Student: The target is a LuxR-family bacterial regulatory protein from Bacteroidales, possibly just one domain: MAYIRLSKMEHEAAETKNLLELLSDEVRNNVISNVKEAMLAMEIERNSLTEIFPELSPSEIEIYRLVIMGKSLNEVCSILRKSESNITCQRSNIRKKLGLQSSDNLKKVLQERFNKGKNGL

The starting design is a 69-residue minibinder: SSRLRELLERATTLVELAEPVADYAEERRARGYSYDAAIALGFLRYLIEETPDPEDKAKIQALLDRVLR

Modelled complex:
């Protein structure tokens, strides 16, 4: 969510920058508010993830986030700058830590557990 | 953290906002959350683009450079 919103704002800012460089305090406050909201949402998500998944390492939580976003194995490797072997090993460790069966879909299980934890159950 | 929220809420300028964002990026990298750090670096680049004053732009650039060090 935050990435899509920030990317859209960056595009719009580039197109209008020349017309708005002499902007009022109102536009400056909008930029500040958008970044504050995005940063706080990230902090809340991170805190929720560490509470919902206390058994996962920081690296495993990052893999979780990319899996939930629908990133492919190649994309995960590129973003985290790690080999396929490393990522596959960490995905296996996530499955072990969460007690998953071979038939379980990792993305589906992670989403279900996160939704339950986020809703305060 | 409550400290992050407090600092973000107090910020009234783009430079003031950039400081806690840079601190967050450094802290996330130190704890192994490299993806969080990358996102916060993106916010710093956005703040640089939206900052018209050259002196303030340079201050935010210095924060970005510190995180990348």
């Amino acid at each position: 969510m935050a990435y899509i919103r920030l990317s859209k704002m960056e595009h719009e800012a580039a197109e209008t920058k020349n017309l708005l460089e002499l902007l009022s305090d109102e536009v400056r406050n909008n930029v500040i508010s958008n970044v504050k909201e995005a940063m706080l949402a990230m902090e809340i998500e991170r805190n929720s993830l560490t509470e919902i998944f206390p058994e996962l390492s920081p690296s495993e939580i990052e893999i979780y986030r990319l899996v939930i976003m629908g990133k492919s194995l190649n994309e995960v490797c590129s973003i985290l700058r790690k080999s396929e072997s490393n990522i596959t090993c960490q995905r296996s460790n996530i499955r072990k830590k969460l007690g998953l069966q071979s038939s379980d879909n990792l993305k589906k299980v992670l989403q279900e557990r996160f939704n339950k934890g986020k809703n305060g159950l | 953290s409550s400290r992050l929220r407090e600092l973000l809420e107090r910020a009234t300028t783009l430079v003031e906002l950039a400081e806690p964002v840079a601190d967050y990026a450094e802290e996330r990298r130190a704890r192994g959350y490299s993806y969080d750090a990358a996102i916060a670096l993106g916010f710093l680049r956005y703040l640089i683009e939206e900052t018209p004053d050259p002196e303030d732009k340079a201050k935010i650039q210095a924060l970005l450079d510190r995180v990348l060090r």

How does it sit?

Tutor: It has no reliable placement on the target. Every structure and outcome here is predicted by a model, with nothing measured.

Student: How would Tyr46Asn, in the binder's third helix, change engagement?

Tutor: Tyr46 has no dependable contacts to lose. The swap strengthens predicted engagement, making this mutant the incumbent, our best design so far. Asn46 forms no lasting target contact, so the contacts don't explain the gain.

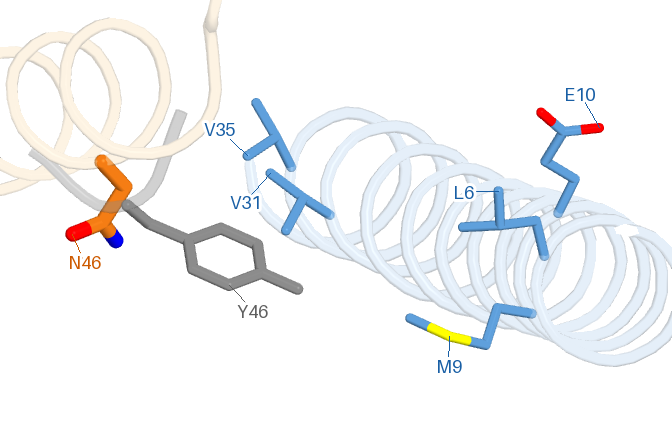
Tyr46Asn, with the old side chain gray, the new one orange, and target residues including Val31 and Val35 blue. Only one of the repeated predictions is pictured each time, with dashes for its possible hydrogen bonds; the text follows the consensus of the predictions, so the two can differ.

Student: Does Tyr35Arg weaken or strengthen association? Binder Tyr35, in that same helix, lies against target Glu62, Arg65, Leu66 and Ile79, with a backbone hydrogen bond to Glu62.

Tutor: It weakens predicted association, leaving the placement uncertain. Arginine probably suits this partly greasy patch less than a ring does.

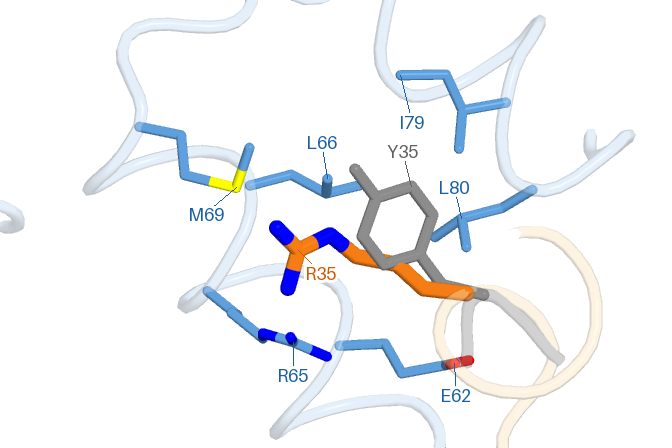
Tyr35Arg, overlaid on the earlier pose, near target Glu62, Arg65, Leu66 and Ile79.

Student: Is Leu14Gln a gain or a loss? That second-helix leucine rests on target Arg28 and Ile32.

Tutor: Seemingly a large predicted loss, with no settled binding position. A polar amide likely covers Ile32 poorly.

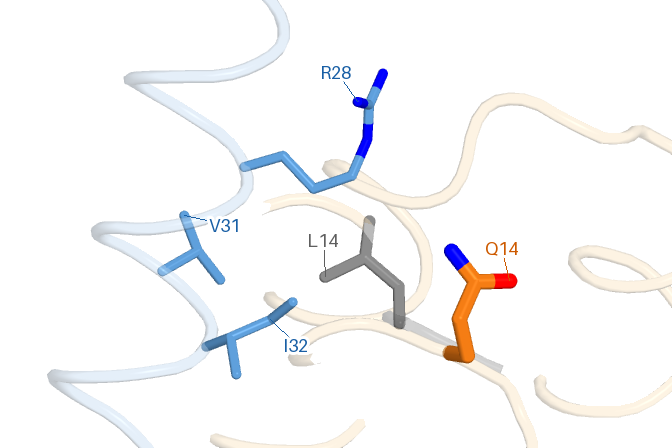
Leu14Gln, overlaid on the earlier pose, near target Arg28, Val31 and Ile32.

Student: What would you expect from Asp36Tyr with Phe43Gln, both in helix three? Asp36 forms salt bridges with target Arg46 and Arg65, close to like-charged Glu62. Phe43 covers target Val35, Ala38 and Met39.

Tutor: Expect weaker binding. The model finds no clear arrangement, and this mutant cannot separate the two swaps' effects.

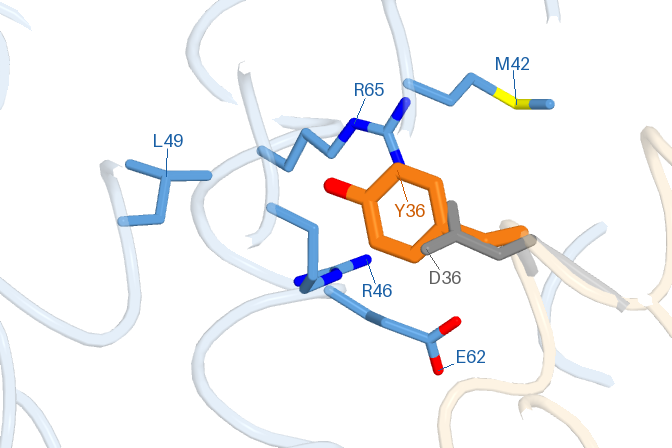
Asp36Tyr, overlaid on the earlier pose, near target Met42, Arg46, Glu62 and Arg65.

Student: Does Tyr35Phe, which removes the hydroxyl from the ring beside target Glu62 and Leu66, bind less or more avidly than the incumbent?

Tutor: About equally, by prediction, so Tyr35 stays. Phenylalanine loses Leu66 but keeps the backbone bond and contacts with Glu62, Arg65 and Ile79. The ring apparently matters more than the hydroxyl.

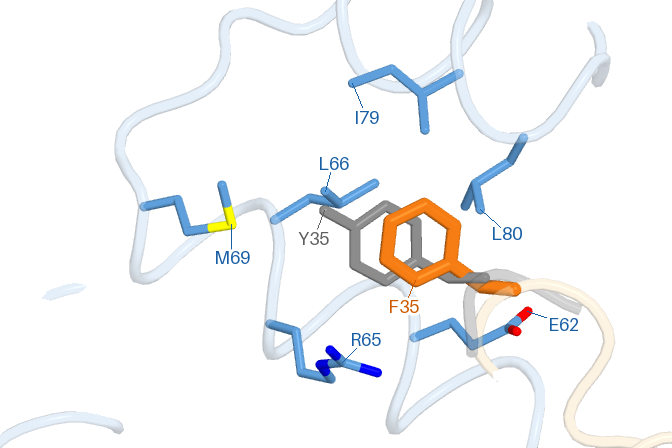
Tyr35Phe near target Glu62, Arg65, Leu66 and Ile79.

Student: How would Tyr33Lys change engagement? This loop tyrosine nestles against target Arg46, Pro58 and Glu62.

Tutor: It greatly weakens modelled engagement, and the fit becomes unreliable. Lysine could pair with Glu62, but probably lacks the broad face this surface needs.

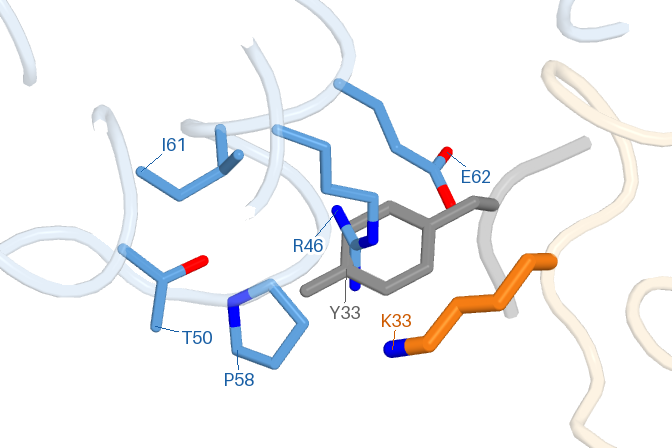
Tyr33Lys near target Arg46, Pro58 and Glu62.

Student: Does Asp36Ala, replacing the salt-bridge partner of target Arg46 and Arg65, weaken or strengthen association?

Tutor: It sharply weakens predicted association, with no definite placement. Alanine presumably gives up the charge pairing while offering almost no surface in exchange.

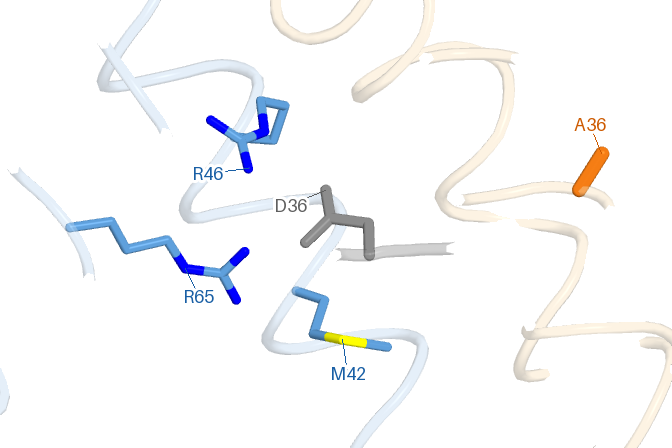
Asp36Ala, overlaid on the earlier pose, near target Met42, Arg46 and Arg65.

Student: Is Leu8Ala a gain or a loss? This first-helix leucine touches target Leu40 and has a backbone hydrogen bond to Lys36.

Tutor: A large computed loss, and the binder no longer settles. Alanine could keep a backbone bond, so the missing hydrophobic bulk is the likelier cause.

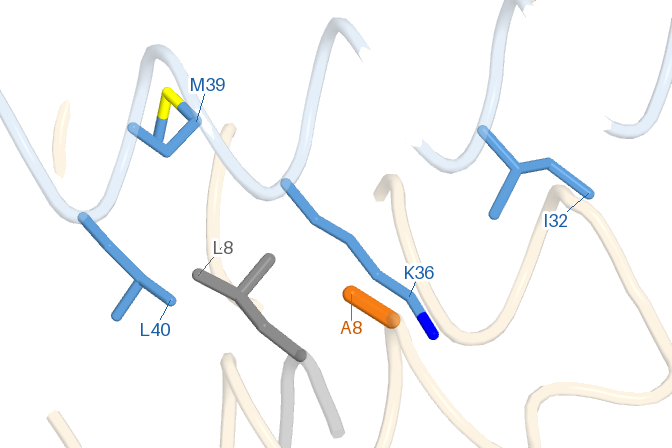
Leu8Ala, overlaid on the earlier pose, near target Lys36 and Leu40.

Student: What would you expect from Leu14Arg with Asp36Trp? They alter the contact with target Arg28 and Ile32, and the bridges to Arg46 and Arg65.

Tutor: Expect much weaker binding, without a trustworthy arrangement. Putting a positive charge beside target Arg28 may hurt, but tryptophan's share is unknown.

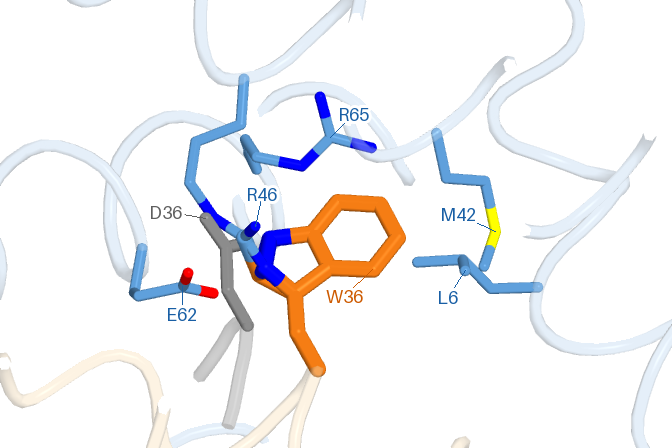
Asp36Trp near target Met42, Arg46, Glu62 and Arg65.

Student: Does Thr12Ile with Tyr35Arg bind less or more avidly? Loop residue Thr12 only grazes target Ile32, while Tyr35 occupies the Leu66 and Ile79 patch.

Tutor: Far less avidly, the model predicts, with its position unresolved. Tyr35Arg is unfavorable alone, and isoleucine evidently fails to rescue it.

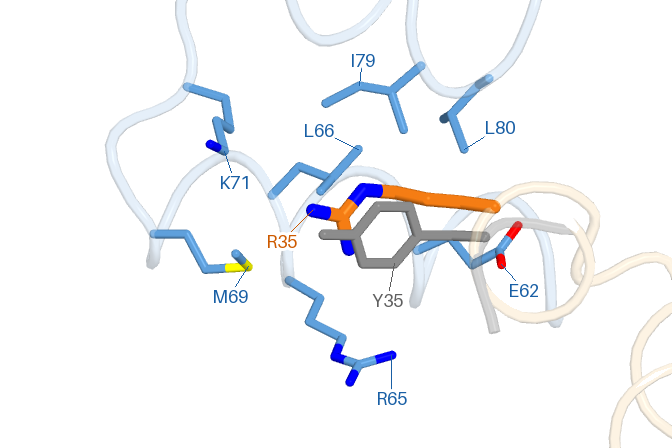
Tyr35Arg, overlaid on the earlier pose, near target Glu62, Leu66, Ile79 and Leu80.

Student: How would Leu17Phe with Ile39Thr change engagement? Leu17, in helix two, meets target Ile32 and Val35. Ile39, in helix three, meets target Met42.

Tutor: They greatly weaken predicted engagement, and no convincing fit emerges. Phenylalanine may crowd its site, or threonine may cover Met42 poorly; neither is tested alone.

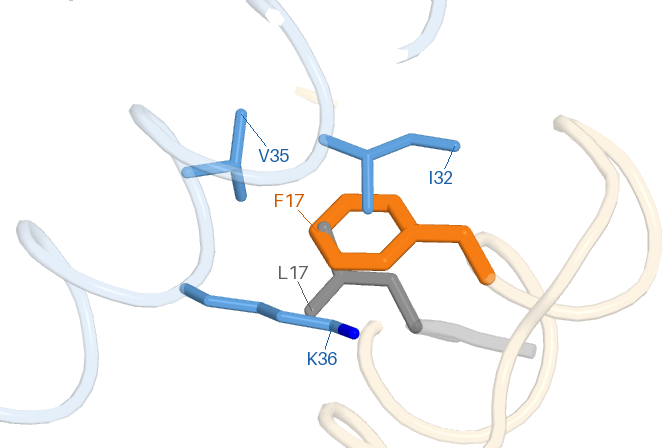
Leu17Phe near target Ile32, Val35 and Lys36.

Student: Does Arg31Phe weaken or strengthen association? This second-helix arginine just brushes target Pro58.

Tutor: It weakens modelled association greatly, leaving the placement in doubt. So faint a contact doesn't explain that.

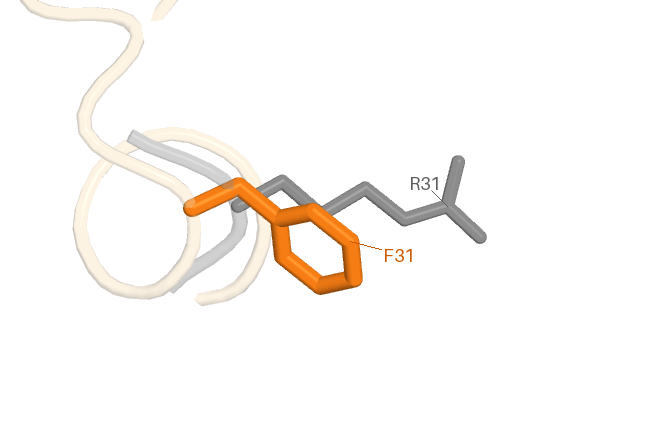
Arg31Phe, overlaid on the earlier pose, with no target residue near enough to draw.

Student: Is Arg28Gln with Phe43Gln a gain or a loss? Binder Arg28, in helix two, sits near like-charged target Arg46. Phe43 covers target Val35, Ala38 and Met39.

Tutor: A large predicted gain, and this becomes the incumbent. Gln28 hydrogen-bonds to Arg46, while Gln43 keeps Val35 and Met39. Binder Leu4 gains contact with target Met39 and Leu40, and Leu8 with Lys36. Trading repulsion for a hydrogen bond plausibly helps, though the swaps come together.

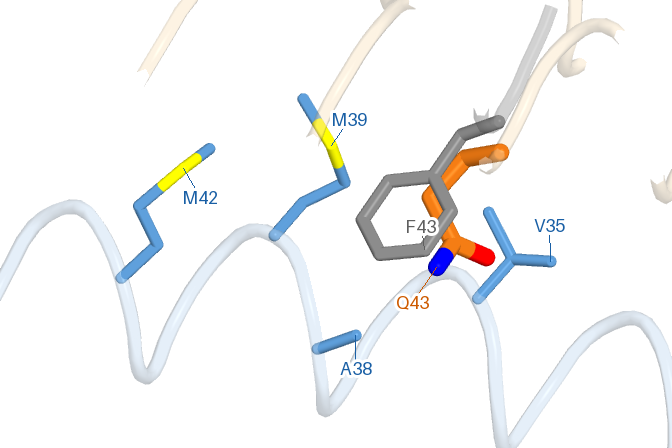
Phe43Gln near target Val35, Ala38, Met39 and Met42.

Student: What would you expect from Asp36Tyr now? Asp36 touches target Met42 and still bridges Arg46 and Arg65.

Tutor: Expect much stronger binding, making this the new incumbent. Tyr36 lies against Met42, Arg46, Glu62 and Arg65, hydrogen-bonds to Glu45, and has a backbone bond to Glu62. Binder Gln28 and Tyr33 gain contacts, although the recent Leu4 and Leu8 gains disappear. Broad packing apparently outweighs the salt bridges. This design differs from the unfavorable Asp36Tyr and Phe43Gln mutant only by Arg28Gln, so perhaps giving up aspartate works once binder Arg28 no longer repels target Arg46.

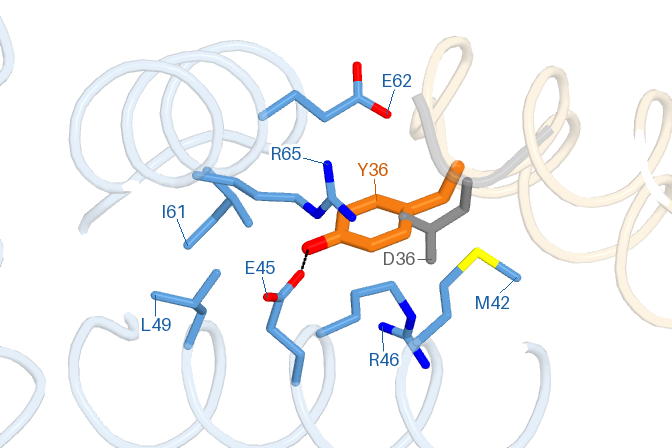
Asp36Tyr near target Met42, Glu45, Arg46, Glu62 and Arg65.

Student: Does Thr13Val with Tyr35Glu bind less or more avidly? Loop residue Thr13 skims target Ile32, and Tyr35 now contacts Glu62, Leu66, Ile79 and Leu80.

Tutor: Far less avidly, by prediction, with no secure placement. Glutamate would remove the ring and put negative charge beside Glu62, though valine may contribute.

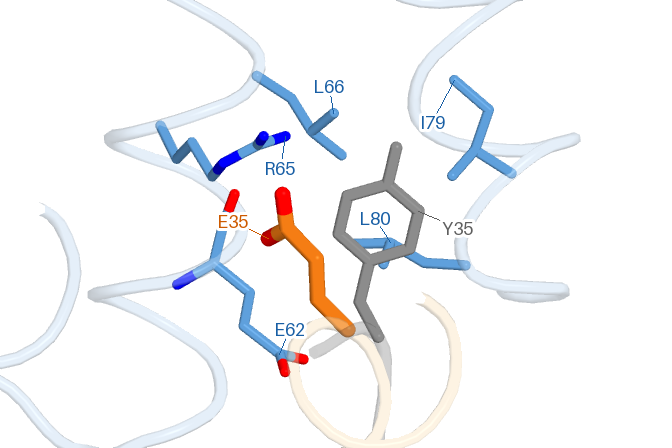
Tyr35Glu, overlaid on the earlier pose, near target Glu62, Leu66, Ile79 and Leu80.

Student: How would Tyr33Gly change engagement? Tyr33 now spans target Arg46, Thr50, Pro58, Ile61 and Glu62.

Tutor: It greatly weakens predicted engagement. Glycine only grazes Glu62. Binder Tyr35 picks up Arg65, but Tyr24 loses target Glu43 and Gln28 loses Arg46. The ring probably both fills its site and steadies neighboring contacts.

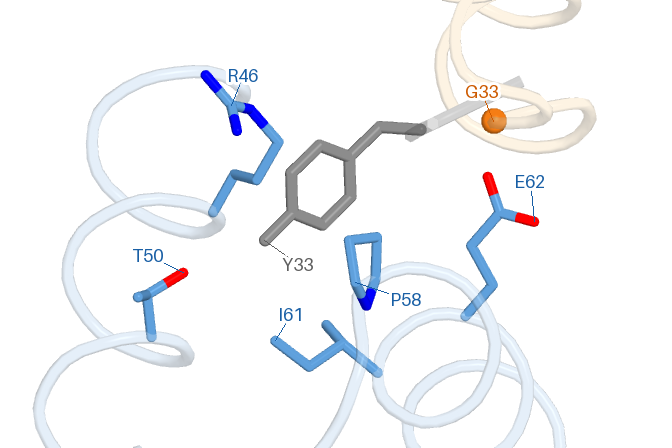
Tyr33Gly near target Arg46, Thr50, Pro58, Ile61 and Glu62.

Student: Which design is best overall?

Tutor: The one carrying Tyr46Asn, Arg28Gln, Phe43Gln and Asp36Tyr. It is predicted to bind far better than the start, with a well-defined interface: SSRLRELLERATTLVELAEPVADYAEEQRARGYSYYAAIALGQLRNLIEETPDPEDKAKIQALLDRVLR

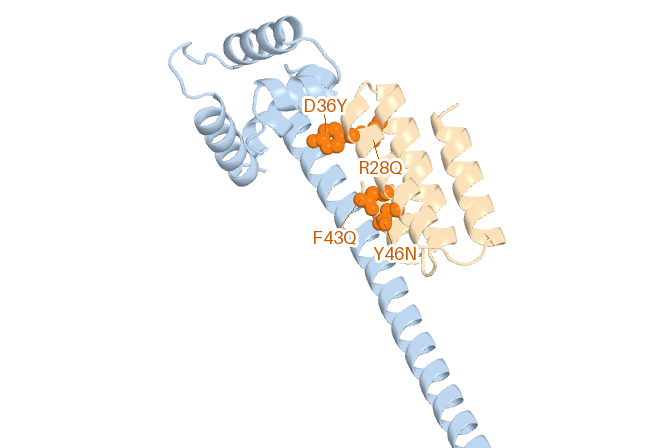
The final complex, with the target pale blue, the binder pale orange, and side chains changed from the start as orange spheres.

Student: What does this target want from a binder?

Tutor: The predictions favor three aromatic side chains around target Glu62: Tyr33 toward Pro58, tyrosine or phenylalanine at 35 on the Ile79 patch, and Tyr36 against Arg46 and Arg65, accompanied by neutral Gln28. They also favor hydrophobic Leu8 and Leu14 against target Leu40 and Ile32. Leu17 and Ile39 add nonpolar contacts, though their separate importance is untested. Keep Asn46 and Arg31, whose benefits are unexplained. Avoid charge at binder position 35, losing the ring at 33, alanine at 8 or 36, polar residues at 14, and arginine at 28 alongside Tyr36.